The target was a transthyretin-like family protein from Trichinellida.

Target sequence: MRFRVFILFTLTIIHTITPSEGRTRCVKAIGKLICKANATHAVDVEIELFDDDGFLNPDDQMGWTTSNDDGTFHVEGCGYDFLSDPDPYLKIWHACGGGSHRYYRTPIQMIFQPEVNDFGEIVLDQE

Starting binder: PPSEYLRQPPTPRERRVLQRGIARARASGSPRAQAIAEEMQRLIDQGGPRLEIHRLLKEAEAA

The predicted pose of the binder on its target:
Amino acid sequence: MRFRVFILFTLTIIHTITPSEGRTRCVKAIGKLICKANATHAVDVEIELFDDDGFLNPDDQMGWTTSNDDGTFHVEGCGYDFLSDPDPYLKIWHACGGGSHRYYRTPIQMIFQPEVNDFGEIVLDQE
Amino acid sequence: PPSEYLRQPPTPRERRVLQRGIARARASGSPRAQAIAEEMQRLIDQGGPRLEIHRLLKEAEAA
Repeated sequence: MRFRVFILFTLTIIHTITPSEGRTRCVKAIGKLICKANATHAVDVEIELFDDDGFLNPDDQMGWTTSNDDGTFHVEGCGYDFLSDPDPYLKIWHACGGGSHRYYRTPIQMIFQPEVNDFGEIVLDQE
Repeated sequence: PPSEYLRQPPTPRERRVLQRGIARARASGSPRAQAIAEEMQRLIDQGGPRLEIHRLLKEAEAA
């Protein structure tokens, strides 16, 4: 009887301390794509912005854009996360050097910057 | 909820890339990919949101 009451009380506490409301967190990411083999292969390239939602959750796509004539890009997006800042990374759909399109996936940005996350120069045909 | 940027229509440069994808889906020989291409075109013409049109593109490529 006392053990059952303790279990019910514990479950009630868990429900009241696990907030149901998340927060919208927005990311702005910039960078420049480089294709050494052919600079035109860095133009009009699709950049997908993702939030790494941790081990057990699928990553959410927060944004999408295409690169400019000089390979630069600026992509924005918002994710829904109530526990932590976003862990942004990029997926880049390119055919640098020719052949079939393929994804280049950046490392996760380890230090979140809410105004602008600079991924720097991304060399698509790295040796 | 998606950011306002994602609800805006694609830019002219983004639209060019999406139109290339529509052309590929129309030529694919897949009735599903062709149907998705027509939905994408309709959304582009109506000024629909860039994120939804891009997600349709990826669905068409997988069809």

All structures and outcomes here were predicted by computation, and none was measured in an experiment.

The first step was L18F, in the binder's first helix: a worse binder, by prediction. L18 had rested against target W64, and with phenylalanine there the binder could not be placed with confidence. The larger, rigid ring may have fitted poorly beside the tryptophan. The starting design remained the parent, the best design so far and the basis for the next mutation.

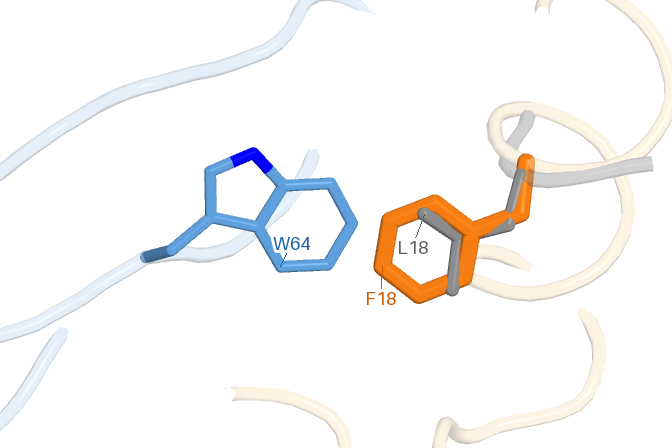
Binder L18F beside target W64, with the old side chain gray, the new one orange and the target's residues blue. Here and below, any dashes link polar atoms that lie close in one sampled model; the text goes by what most predictions agree on, which may be fewer bonds.

With V17Y, also in helix 1, the prediction was that the binder might well hold the target more avidly. Valine had touched target E46 and T66; tyrosine kept both and reached D44 and W64 as well. Its broad ring probably covered strand surface that valine was too short to reach. V17Y was carried forward in the new parent.

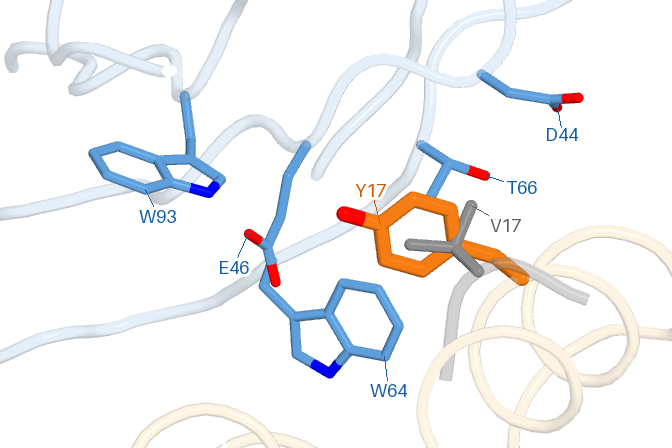
Binder V17Y among target D44, E46, W64 and T66.

My read on the model of L6W, in the binder's N-terminal loop: probably a large loss in affinity. In the parent, L6 lay against target M62. Tryptophan instead met target D59 and hydrogen-bonded to its backbone. The binder shifted, and its S3, Y5 and R13 came away from target C78, E76 and N68, respectively, which apparently outweighed the new bond.

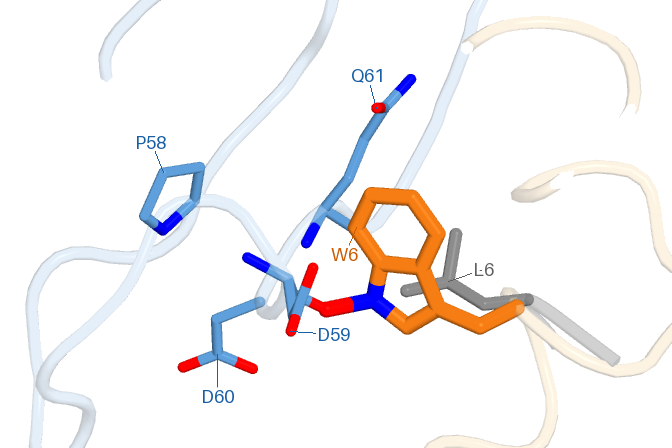
Overlay of binder L6W near target P58, D59, D60 and Q61.

E14P, in helix 1, gave a much worse predicted binder. The glutamate had lain against target W64 and T65 and hydrogen-bonded to T65, whereas the variant had no reliable placement. Proline cannot make that side-chain bond and tends to distort helices, so either effect could have contributed.

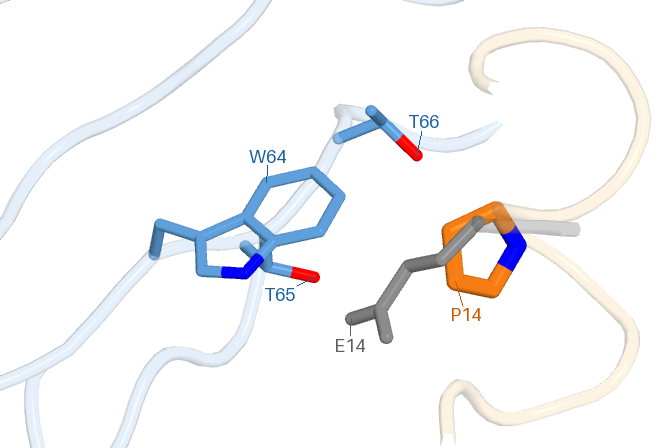
Overlay of binder E14P with target W64, T65 and T66.

With L18Y, the binder was expected to bind far less avidly. Leucine's contact with target W64 gave way to an uncertain complex. Two aromatic replacements had now done poorly, suggesting that this helix position suited a smaller, aliphatic side chain.

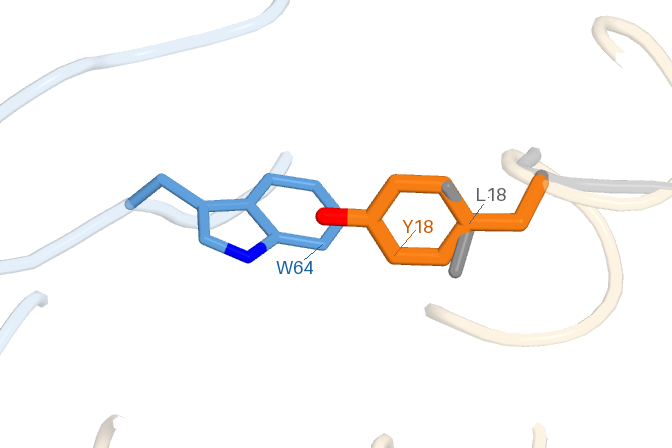
Overlay of binder L18Y beside target W64.

The computed verdict on E14M: probably a steep drop in affinity. No convincing bound arrangement emerged. Methionine is long and comfortable in a helix, but lacks the carboxylate that bonded to target T65, so keeping the helix intact was seemingly not enough.

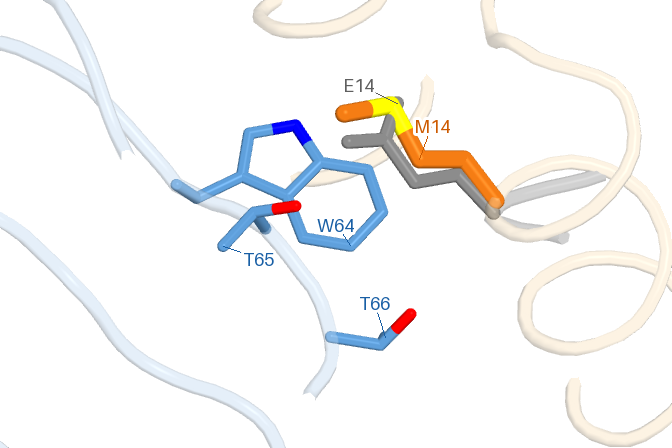
Overlay of binder E14M against target W64, T65 and T66.

Next came L51Y, in helix 3: a worse binder in the model. Leucine had only grazed target W64, and tyrosine did no more. The added bulk bought no new interaction, but the contacts did not explain the decline.

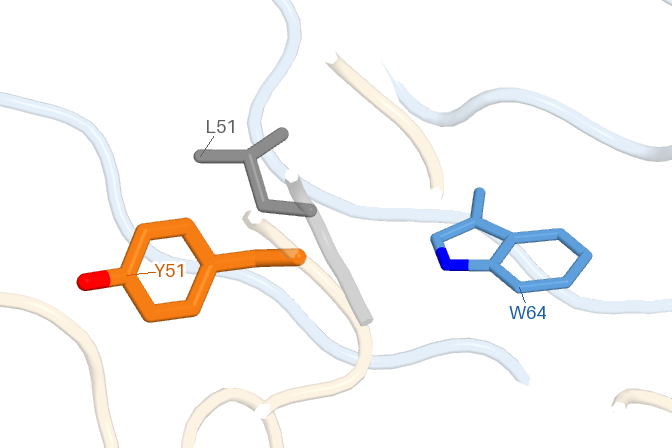
Binder L51Y near target W64.

With K58F, also in helix 3, modelling suggested a far weaker hold on the target. Lysine had formed a salt bridge with target E46, and the variant found no dependable position. A nonpolar ring cannot pair with a carboxylate, and was probably a poor match for this acidic patch.

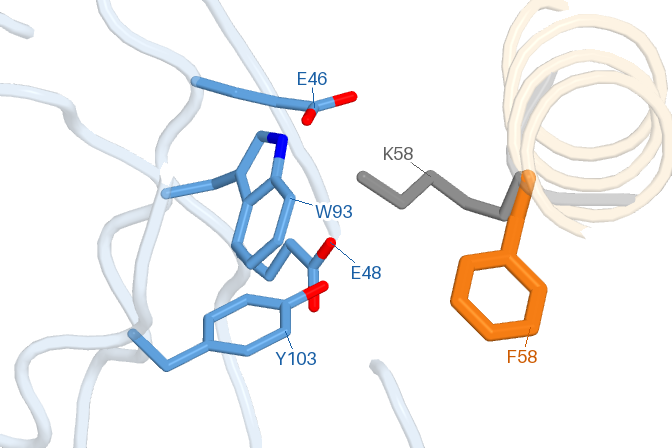
Overlay of binder K58F with target E46, E48, W93 and Y103.

My read on E14L: probably a large loss in predicted affinity. The parent's contacts with target W64 and T65 were replaced by no trustworthy complex. As with methionine, a hydrophobic, helix-friendly residue seemed unable to stand in for glutamate's combination of reach and a polar tip.

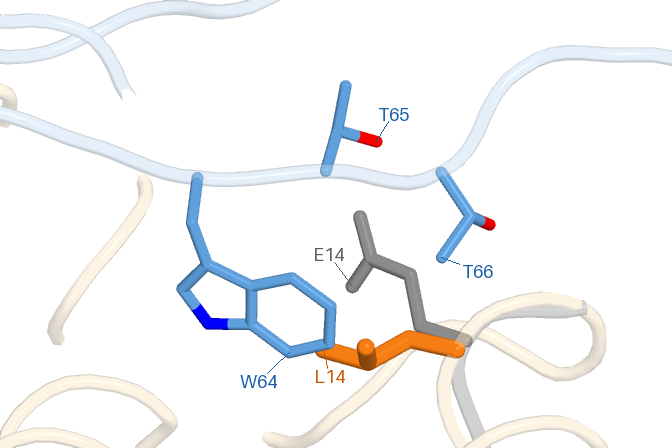
Overlay of binder E14L beside target W64, T65 and T66.

Y17H, in helix 1, brought essentially no change in predicted binding. Histidine stayed against target D44, E46 and T66 and added hydrogen bonds to both acids, but gave up tyrosine's contact with W64. Elsewhere, binder P2 met target T24, while binder R13 lost its salt bridge to target D44. Gains and losses plausibly cancelled, and the parent kept Y17.

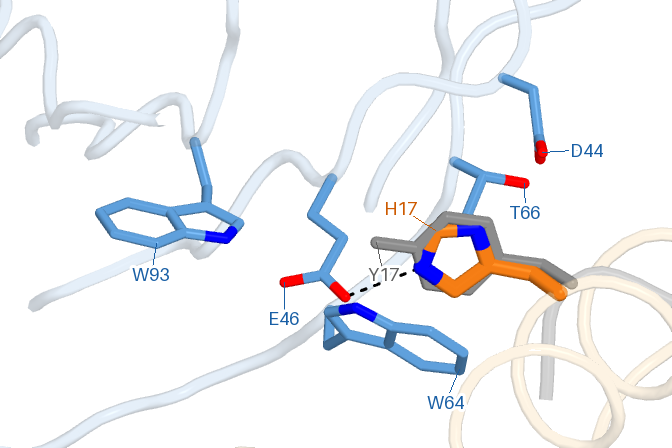
Binder Y17H among target D44, E46, W64 and T66.

With H54Y, in helix 3, the binder was predicted to bind much less avidly. Histidine had hydrogen-bonded to target E46 and Q61 while nestling against E46, E48 and W64. The tyrosine variant could not be positioned reliably, perhaps because its longer side chain could not reproduce the bonding geometry of the compact imidazole.

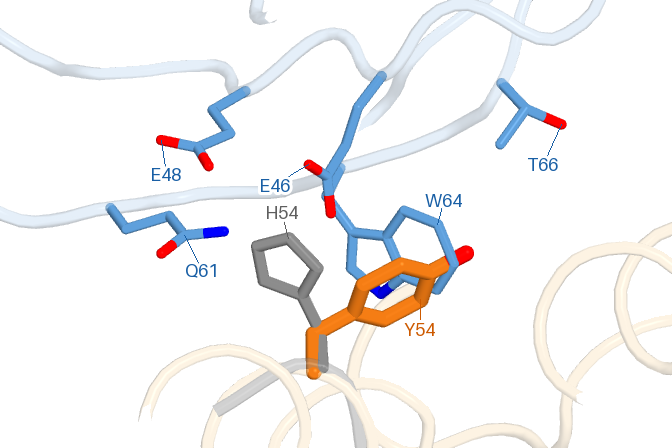
Overlay of binder H54Y with target E46, E48, Q61 and W64.

The prediction for R13E, in helix 1: probably a severe loss in affinity. Arginine had made salt bridges to target D44 and D69 and leaned on N68. Reversing the charge left the binding mode unresolved, consistent with repulsion between the new glutamate and those aspartates.

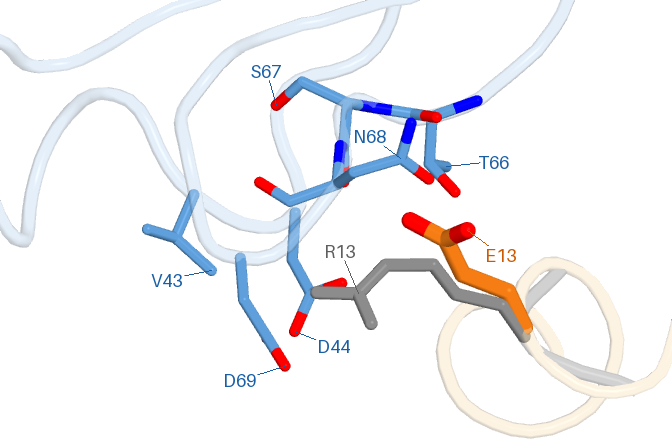
Overlay of binder R13E near target D44, N68 and D69.

Y5S, in the N-terminal loop, made a far worse binder by computation. Tyrosine had lain against target E76, whereas serine hydrogen-bonded to target W93 in a different binding arrangement. The ring may have been anchoring the loop, a job for which serine offers little surface.

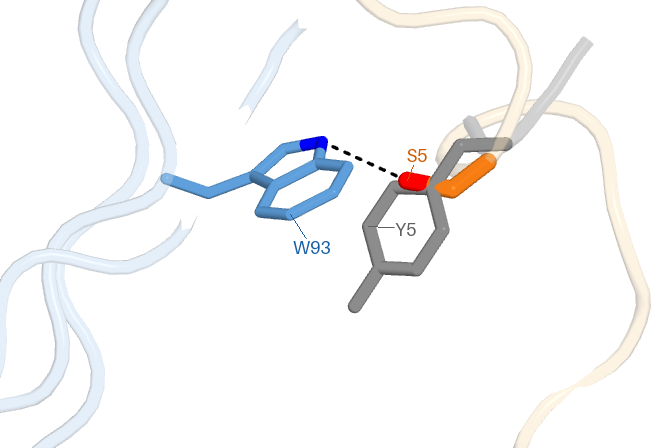
Overlay of binder Y5S with target W93.

With L57P, the model suggested that the binder might well attach far less tightly. L57 had only brushed target E46, yet the variant yielded no credible complex. With so little direct contact at stake, the likelier cause was proline disrupting helix 3, which also carried binder H54 and K58.

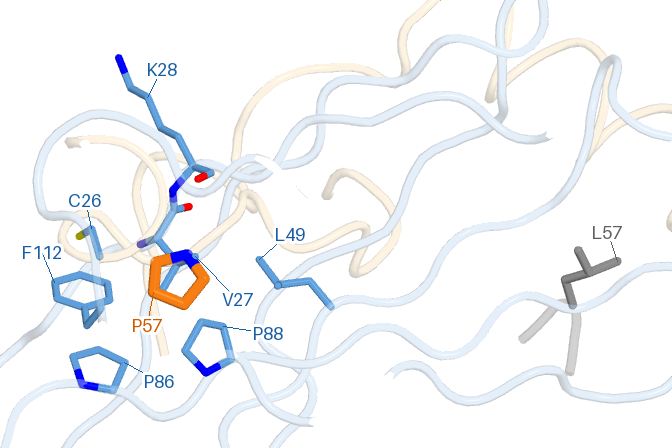
Overlay of binder L57P, with target residues including C26, V27, K28 and L49.

My read on R13T: probably a large fall in modelled affinity. Threonine merely skimmed target D44, T66 and S67, without arginine's salt bridges to D44 and D69. Since a neutral residue also fared badly, position 13 appeared to need a long, positive side chain, beyond simply avoiding a negative one.

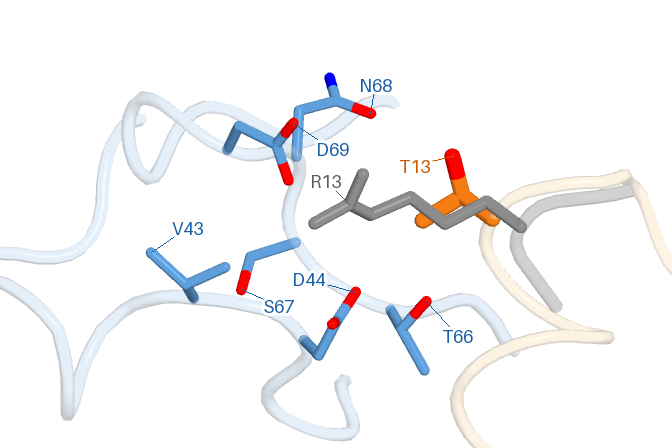
Binder R13T near target D44, T66, S67 and D69.

The next step was Y5W, in the N-terminal loop: a far better predicted binder. Where tyrosine had touched only target E76, tryptophan spread across T65, H74, V75 and E76. The binder shifted, so that its S3 hydrogen-bonded to target E76, its L6 settled against that same residue, and its P10 met target W64. In exchange, binder S3, R13 and Y17 left target C78, N68 and T66, respectively. The wide indole probably seated the loop more firmly across the strands. Y5W joined V17Y in the new parent.

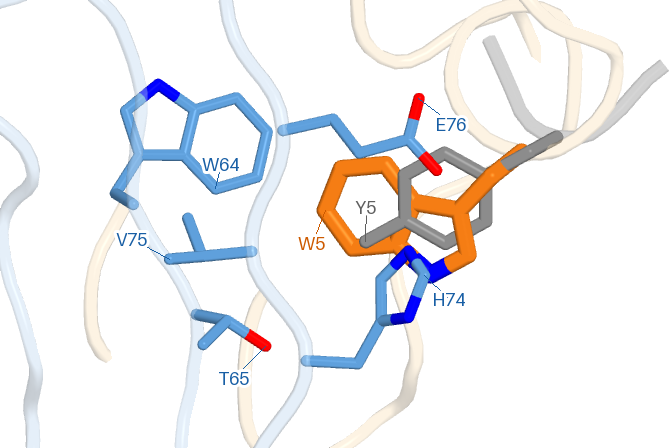
Overlay of binder Y5W with target T65, H74, V75 and E76.

With E14N, this parent was expected to bind much less avidly. Asparagine still touched target W64 and hydrogen-bonded to T65, even adding a bond to T66, but the packing against T65 was gone and the binder sat differently. Hydrogen bonding alone thus seemed insufficient; glutamate's length, its charge or both probably mattered.

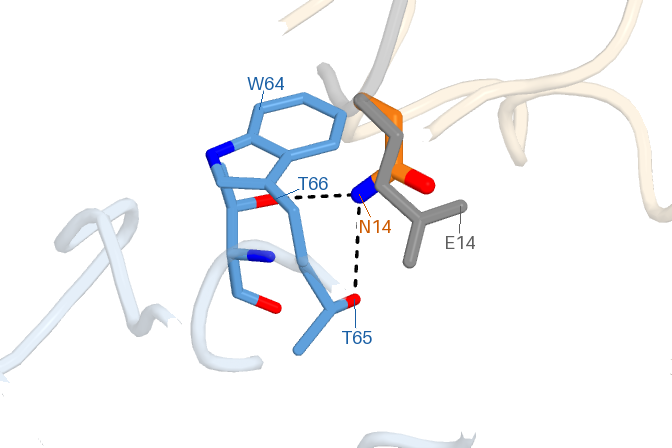
Binder E14N beside target W64, T65 and T66.

The computed verdict on S3E, in the N-terminal loop: probably a large loss in affinity. Serine's hydrogen bond to target E76 disappeared, and glutamate found no lasting partner, possibly because the two acids repelled each other. As the binder moved, its W5, L6 and P10 lost target H74, E76 and W64, respectively. Binder R13 regained target N68, and binder Y17 regained target T66 and bonded to E46, but these did not compensate.

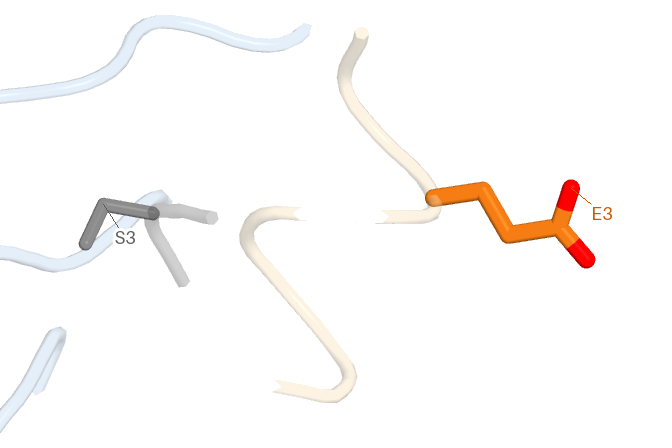
Overlay of binder S3E, with no target residues drawn.

The best design overall carried V17Y and Y5W. It was predicted to bind far better than the start, and its interface was modelled with confidence.

Final binder: PPSEWLRQPPTPRERRYLQRGIARARASGSPRAQAIAEEMQRLIDQGGPRLEIHRLLKEAEAA

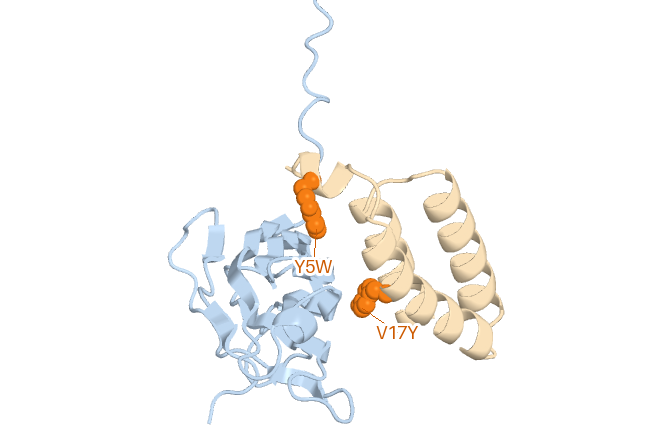
The whole final complex, with the target pale blue, the binder pale orange, and the V17Y and Y5W side chains as orange spheres.

Taken together, the predictions favored broad rings at two binder positions: tryptophan at 5, over target T65 and H74 to E76, and tyrosine at 17, where histidine did about as well in the earlier parent. In the final complex, Y17 lay against target E46, E48 and W64 and hydrogen-bonded to E48 and Q61. Target W64 was the hub, contacted by binder P10, E14, Y17, L18, R50 and H54. Around it, the models preferred glutamate at 14 to every replacement tried, leucine at 18 to larger aromatics, and histidine at 54 to tyrosine.

The target's acids favored positive or small polar partners: arginine at binder position 13 for D44 and D69, serine at 3 for E76, and lysine at 58 for E46, although that last bridge was absent from the final interface. Binder R16 and R20 also formed salt bridges, but were never varied. The predictions argued against acids at 3 or 13, proline in the contacting helices, and the aromatic replacements tried at 6, 18, 51, 54 and 58. Added bulk helped only where it widened contact with the strands the binder already covered.